# Side-chain swaps in a minibinder against an archaeal nucleotidyl transferase domain

This site mixes exposed hydrocarbon with charges of both signs, so a binder must cover nonpolar patches while accommodating the lysines, arginines and carboxylates around them. The target is a polymerase nucleotidyl transferase domain-containing protein from Archaea, and the binder has 64 residues. All structures and binding outcomes here are computed, not measured.

Target sequence: MKSKKSVETDIIKKQVNKILQDLGTSAQKIILFGSRARKDFTPLSDYDVLIITEKPFEINKKMSISKNIRQYLAHLGLDVDVTIKSVNEVNILKDKPGSIVRNALKEGIAL

Starting binder: MKKSYKKLKKIINSKDFKEEGDLDKHLKLNKKANKILKKDFGFKLYPFDYEDGKQLLKLVKKQI

Folding the sequences together gives this model.
């Protein structure tokens, strides 16, 4: 049975959107995947999140955004792993067997 | 850091990392790469795919 949204995922969505807005950008979609989406997690399991953006970012920017999101949510007791891909990158990667993006789209839950 | 860069490059350019056909193997290699990134280069970006990895290698090469 697929996991539904929770208080924790609502917090993740709100803070991801706030952090991106503060950086002058936005998410087209935020997808929870991995053990939290599959409902095979423990209380110590990470939240795996795919952030889909309209425009691509250079690797330095992806690292900065990931760090900011991870640090903020860690203060709230949430361990979050972030993957950032543009709409165009998702369109390419969704067809690649075994890719992180395809897996996230297949098993994930839109937040 | 020259040895660490070579190890990182080998992981990212390996078949199991590049093709991502087995997600579990890819993610295990991802964790191995991130141990090197955190310890020797001060970065963390987990998880990342081959396309991000190529740009990451260029970034860390500037530090050696």
């Amino acid at each position: 049975m697929k996991s539904k949204k929770s208080v924790e995922t609502d917090i993740i969505k709100k803070q991801v959107n706030k952090i991106l807005q503060d950086l002058g950008t936005s998410a087209q979609k935020i997808i929870l995947f991995g053990s939290r989406a599959r409902k095979d997690f423990t209380p110590l399991s990470d939240y795996d999140v795919l952030i889909i953006t309209e425009k691509p970012f250079e690797i330095n920017k992806k690292m900065s955004i990931s760090k900011n999101i991870r640090q903020y949510l860690a203060h709230l007791g949430l361990d979050v792993d972030v993957t950032i891909k543009s709409v165009n990158e998702v369109n390419i990667l969704k067809d690649k067997p075994g890719s992180i993006v395809r897996n996230a789209l297949k098993e994930g839950i839109a937040l | 850091m020259k040895k660490s860069y070579k190890k990182l490059k080998k992981i990212i350019n390996s078949k199991d990392f590049k093709e991502e056909g087995d997600l579990d193997k890819h993610l295990k290699l991802n964790k191995k790469a991130n141990k090197i990134l955190k310890k020797d280069f001060g970065f963390k970006l987990y998880p990342f795919d081959y396309e991000d990895g190529k740009q990451l290698l260029k970034l860390v090469k500037k530090q050696i």

Each variant is built on and compared with the incumbent, the best design so far. Swaps always refer to binder residues.

## Asp22Asn/Leu23Tyr

Loop residue Asp22 has no steady target contact, while Leu23, in helix 3, rests against target Ile100 and Asn103. The variant is predicted to bind better and becomes the incumbent. Tyr23 keeps both neighbours, reaches target Gly98 and Ser99, and hydrogen-bonds to Asn103; Asn22 only grazes Gly98. Binder Glu20 gains a backbone hydrogen bond to Gly98, although Lys18 loses one to target Lys96. A broad ring with a polar tip plausibly suits this partly polar patch, but the swaps are not separated here.

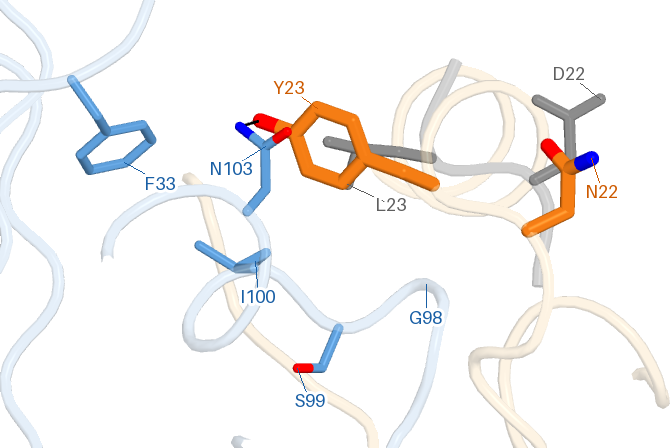
Leu23Tyr and Asp22Asn near target Gly98, Ile100 and Asn103, with old side chains gray, new ones orange and target residues blue. Only one of the repeated predictions is pictured each time, with dashes for its possible hydrogen bonds; only those that persist from model to model count as bonds in the text.

## Gly21Asn/Asn30Met/Phe48Arg

Binder Gly21 brushes target Pro97 and Gly98, while Asn30 in helix 3 and Phe48 in a loop skim target Ile100. The modelled interaction gets weaker. Asn21 stays peripheral, Met30 meets Ile100, and Arg48 forms salt bridges to target Asp48 and Asp81 and a hydrogen bond to Thr83. Binder Pro47 loses Ile100. The added contacts do not explain the decline, though stripping water from charged groups may cost more than pairing them returns.

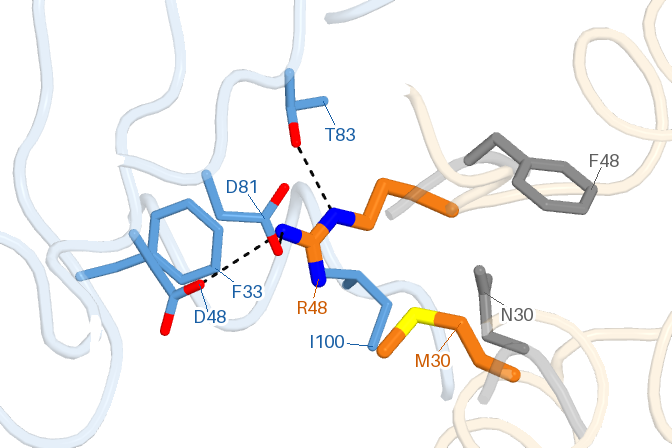
Phe48Arg and Asn30Met with target Asp48, Asp81, Thr83 and Ile100.

## Asp49Asn/Asp52Gly

Loop residue Asp49 pairs with target Lys85. Asp52, in helix 4, pairs with target Lys62 and Lys85 and touches Ile59. This variant is predicted to bind far worse, and it cannot be placed reliably on the target. Removing both carboxylates probably leaves the lysines without partners, and glycine may also loosen the helix.

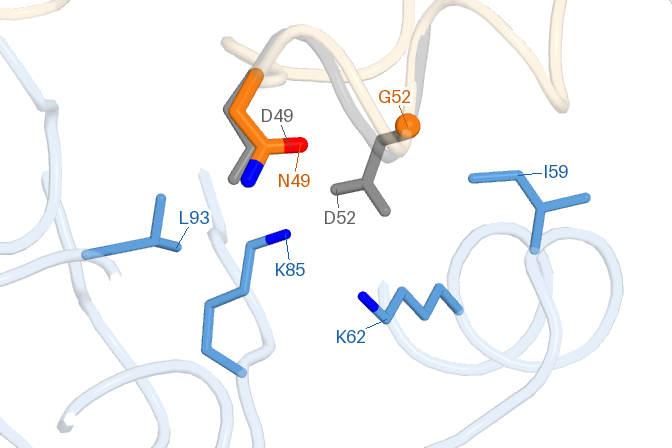
Asp52Gly and Asp49Asn, overlaid on the earlier design's pose, with target Ile59, Lys62 and Lys85.

## Tyr23Arg/Leu56Ala

Tyr23 covers target Gly98 to Ile100 and bonds to Asn103, while Leu56 in helix 4 lies against target Ile59. Predicted binding falls sharply. Arg23 still hydrogen-bonds to Asn103, but loses Ser99 and Ile100 and sits near the like charge of target Arg38. Ala56 makes no lasting contact. Repulsion and lost nonpolar cover could both contribute, and the hydrogen bond alone appears insufficient.

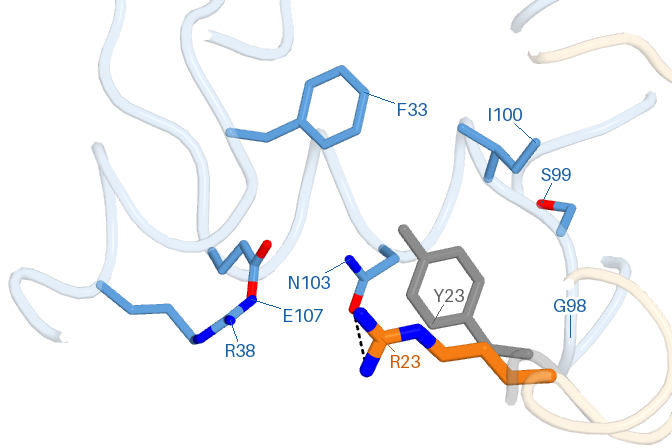
Tyr23Arg with target Arg38, Gly98, Ile100 and Asn103.

## Glu20Gln/Leu56His

Loop residue Glu20 touches target Lys96 and Ser99 and shares a backbone hydrogen bond with Gly98; Leu56 meets target Ile59. The pair is predicted to be very harmful, and the binder's position becomes uncertain. Glutamine removes a negative charge beside a lysine, while histidine puts a polar ring against hydrocarbon. Either could be responsible.

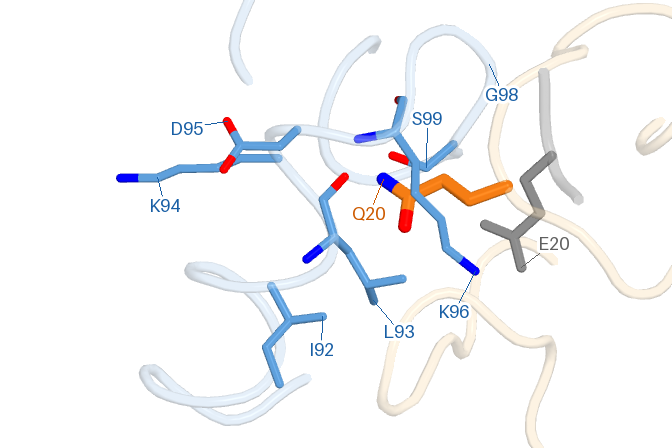
Glu20Gln, overlaid on the earlier design's pose, with target Lys96, Gly98 and Ser99.

## Tyr23His/Asp52Asn/Leu59Tyr

Tyr23 occupies the target's Ile100 and Asn103 patch, Asp52 bridges target Lys62 and Lys85, and binder Leu59 in helix 4 touches target Ile59. The modelled interaction gets much weaker, with no dependable binding arrangement. Asparagine keeps aspartate's shape without its charge, so lost salt bridges are a plausible cause. The smaller ring at 23 and bulkier residue at 59 may also matter.

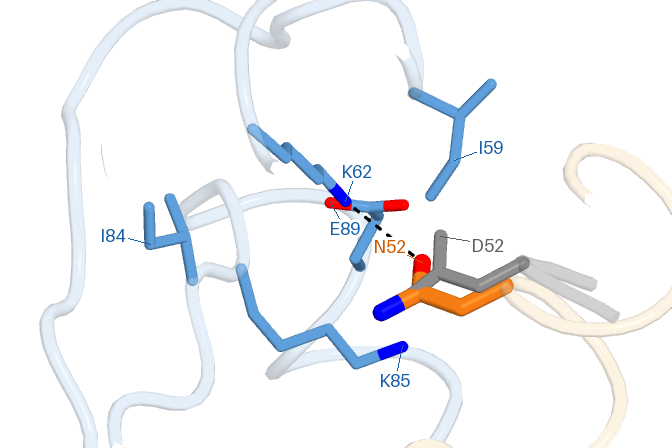
Asp52Asn with target Ile59, Lys62 and Lys85.

## Tyr46Phe/Asp52Glu

Loop residue Tyr46 leans on target Asp81, and Asp52 engages target Ile59, Lys62 and Lys85. These swaps are predicted to be helpful and are carried forward. Phe46 and Glu52 keep the same partners, while binder Pro47 gains target Thr83 and Asp49 gains target Leu93. Glutamate's extra methylene may let the salt bridges form in a more comfortable geometry, even though both binder acids now lie near target Glu89. The lost hydroxyl could also contribute.

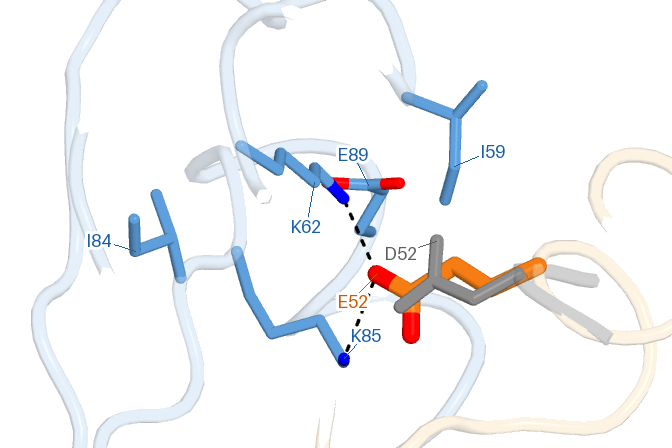
Asp52Glu with target Lys62, Lys85 and Glu89.

## Tyr23Leu/Phe46Tyr/Glu52Asp

These reversions replace Tyr23 at target Ile100 and Asn103, Phe46 at target Asp81, and Glu52 at the two lysines, leaving Asn22 as the only difference from the start. The variant is predicted to bind much worse. Leu23 lacks the Asn103 hydrogen bond and the Ser99 contact. Asp52 retains both salt bridges, but the recent Thr83 and Leu93 contacts disappear. Asn22 alone thus seems unable to sustain the gains.

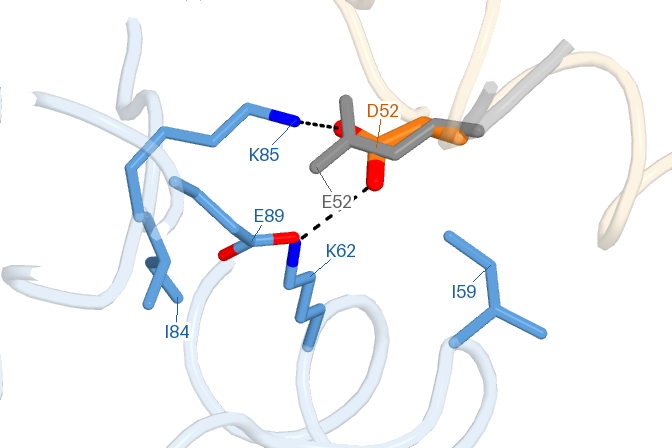
Glu52Asp with target Ile59, Lys62 and Lys85.

## Leu27Ile/Lys44Arg

Leu27, in helix 3, has no steady contact in the incumbent, and loop residue Lys44 lies against target Arg70. The swaps are predicted to be harmless but bring no gain, so the incumbent stands. Ile27 reaches target Ile100, Arg44 keeps a positive charge beside Arg70, and Tyr23 loses its hydrogen bond. Small effects may cancel, or that bond may be only part of tyrosine's value.

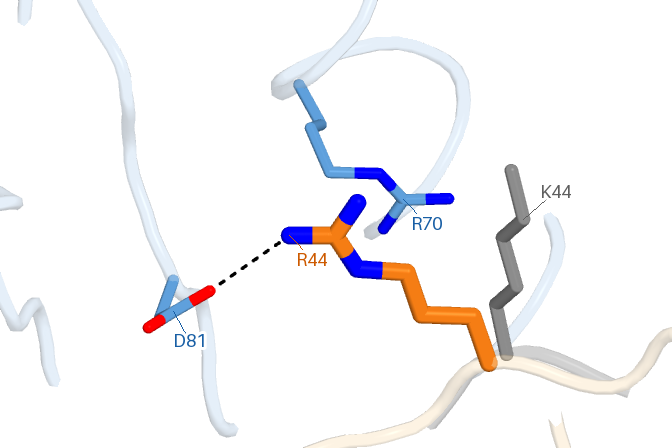
Lys44Arg with target Arg70 and Asp81.

## His26Phe/Phe43Met/Val60Ala

His26 in helix 3 touches target Ile100, loop residue Phe43 touches target Met63, and Val60 in helix 4 has no regular partner. The modelled interaction gets stronger, making this the new incumbent. Phe26 and Met43 keep those neighbours, Ala60 stays off the interface, and binder Pro47 loses target Thr83. A nonpolar ring may suit isoleucine better than histidine does, and flexible methionine may fit Met63 more closely, but no swap can be credited individually.

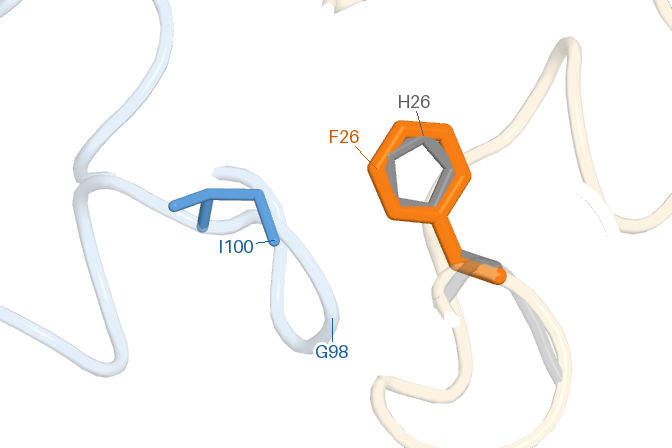
His26Phe with target Gly98 and Ile100.

## Tyr23Ile/Lys44Pro/Glu52Asp

Tyr23 bonds to target Asn103, Lys44 flanks target Arg70, and Glu52 pairs with target Lys62 and Lys85. Together the swaps are predicted to be strongly harmful. Ile23 keeps the close contacts but cannot make the hydrogen bond, Pro44 only brushes target Met63 and Arg70, and Asp52 keeps its salt bridges. Binder Met43 loses Met63. As in the reversion variant, losing tyrosine while shortening the acid accompanies a large predicted drop, possibly compounded here by a shifted loop.

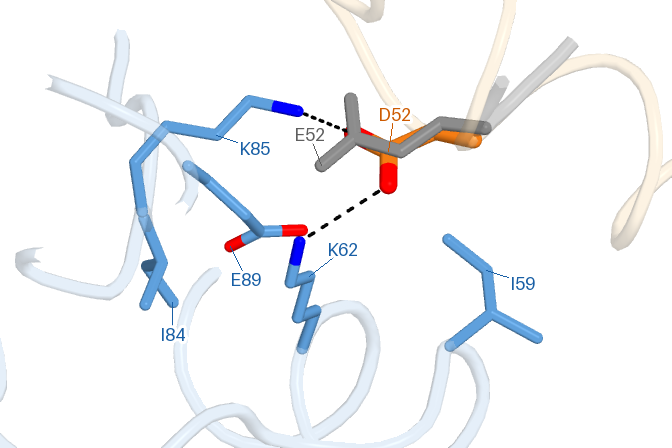
Glu52Asp with target Lys62, Lys85 and Glu89.

## Lys44Pro/Phe46Tyr

Lys44 sits beside target Arg70, and Phe46 rests on target Asp81. Predicted binding is essentially unchanged, and the incumbent is kept. The loop nevertheless rearranges. Pro44 meets target Met63 and Lys67, while Tyr46 hydrogen-bonds to target Thr83 and the Ile84 backbone and covers Ile59, Lys62 and Met63, which binder Leu45 gives up. One set of contacts apparently substitutes for another. This tolerance points to positions 23 and 52 as the likelier causes of the preceding loss.

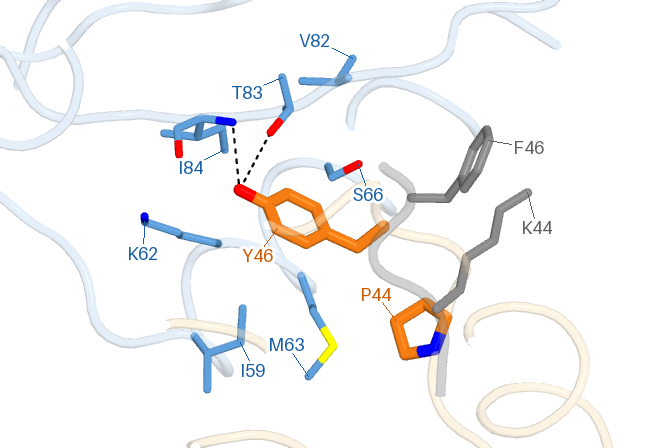
Phe46Tyr and Lys44Pro with target Ile59, Met63, Thr83 and Ile84.

## Tyr23Asn/Gln55Leu

Tyr23 contacts target Gly98, Ile100 and Asn103, and Gln55 in helix 4 touches target Ile59. This variant is predicted to bind worse. Leu55 keeps Ile59, but Asn23 has no stable partner, and binder Glu20 loses target Lys96 and its backbone bond to Gly98. Asparagine is probably too short to fill the patch, and the neighbouring loop may depend on that support.

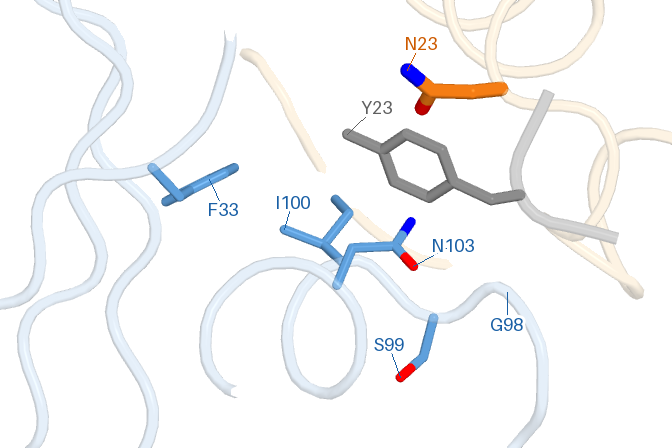
Tyr23Asn with target Gly98, Ile100 and Asn103.

## Gly21Phe/Asp49Asn

Gly21 lightly touches target Pro97 and Gly98, while Asp49 pairs with target Lys85 and contacts Leu93. The modelled interaction weakens. Phe21 settles against Pro97 and makes a backbone hydrogen bond to Gly98, and Asn49 keeps Leu93 but forfeits the salt bridge. That loss may outweigh the relief from nearby target Glu89. Alternatively, the loop may need glycine's flexibility, since the earlier variant replacing Gly21 also declines.

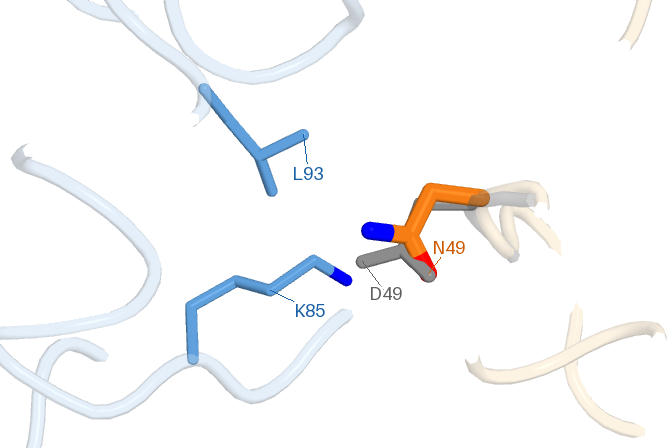
Asp49Asn with target Lys85 and Leu93.

## Phe26Leu/Lys44Trp

Phe26 lies on target Ile100, and Lys44 adjoins target Arg70. The variant is predicted to bind about as well as the incumbent and is not adopted. Leu26 and Trp44 keep the same partners, and the like-charge pairing with Arg70 disappears. Unless the effects cancel, position 26 needs no aromatic ring, and the repulsion at 44 costs little.

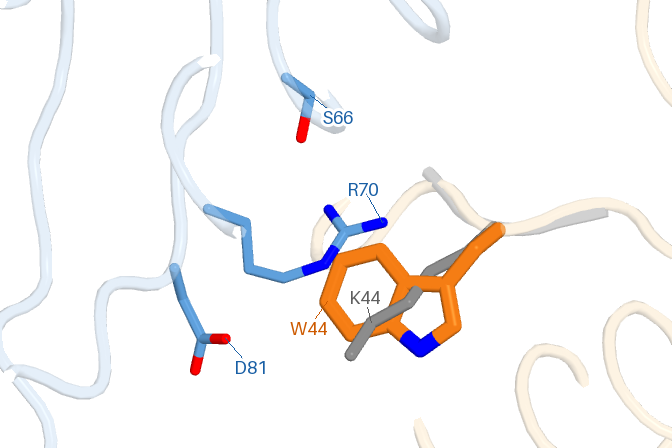
Lys44Trp with target Ser66, Arg70 and Asp81.

## Gly21Leu/Glu52Trp

Gly21 skims target Pro97 and Gly98, and Glu52 touches target Ile59 while bridging Lys62 and Lys85. Predicted binding is far worse, and no trustworthy placement emerges. Tryptophan cannot form salt bridges and probably crowds the lysines, consistent with the other variants lacking an acid at 52. Replacing Gly21 may add to the damage.

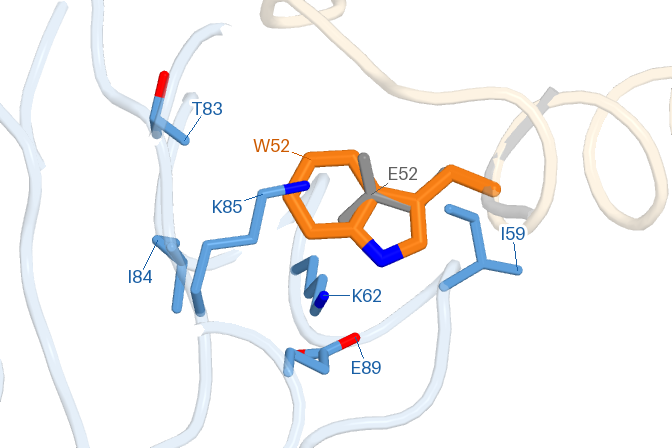
Gly21Leu/Glu52Trp, overlaid on the earlier design's pose, showing Glu52Trp with target Ile59, Lys62 and Lys85.

## The resulting design

The best design overall carries Asp22Asn/Leu23Tyr/His26Phe/Phe43Met/Tyr46Phe/Asp52Glu/Val60Ala. It is predicted to bind far better than the start, with a confidently modelled interface.

Final binder: MKKSYKKLKKIINSKDFKEEGNYDKFLKLNKKANKILKKDFGMKLFPFDYEEGKQLLKLAKKQI

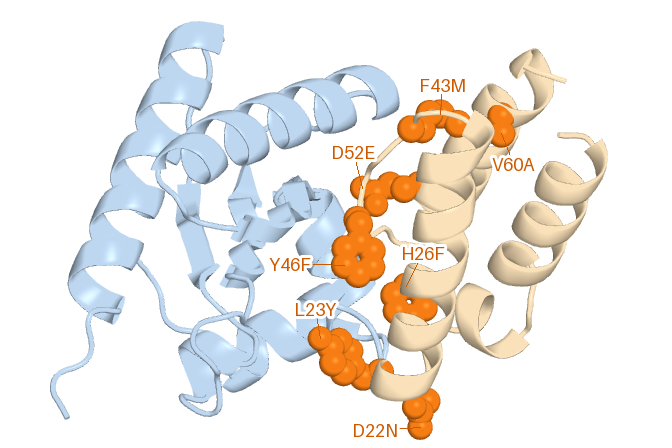
The final complex, with the target pale blue, the binder pale orange and side chains that differ from the start as orange spheres.

## What this target wants

The predictions favor two anchors, although every variant changes several residues at once. One is tyrosine at binder position 23, covering target Gly98 and Ile100 and bonding to Asn103. The other is an acid at 52, preferably glutamate, pairing with target Lys62 and Lys85.

Around these, the favored designs keep binder Asp49 at target Lys85, Glu20 at target Lys96, and glycine at 21. They place phenylalanine or leucine at 26 against target Ile100, and nonpolar residues at 43, 45 and 56 over the target's Ile59 and Met63 patch. Position 44 accepts varied side chains, and 46 accepts phenylalanine or, alongside Pro44, tyrosine.

The predictions argue against removing the interface acids, replacing Tyr23, especially with a positive charge near target Arg38, and making position 56 small or polar. Extra salt bridges or hydrogen bonds elsewhere do not by themselves ensure stronger predicted binding.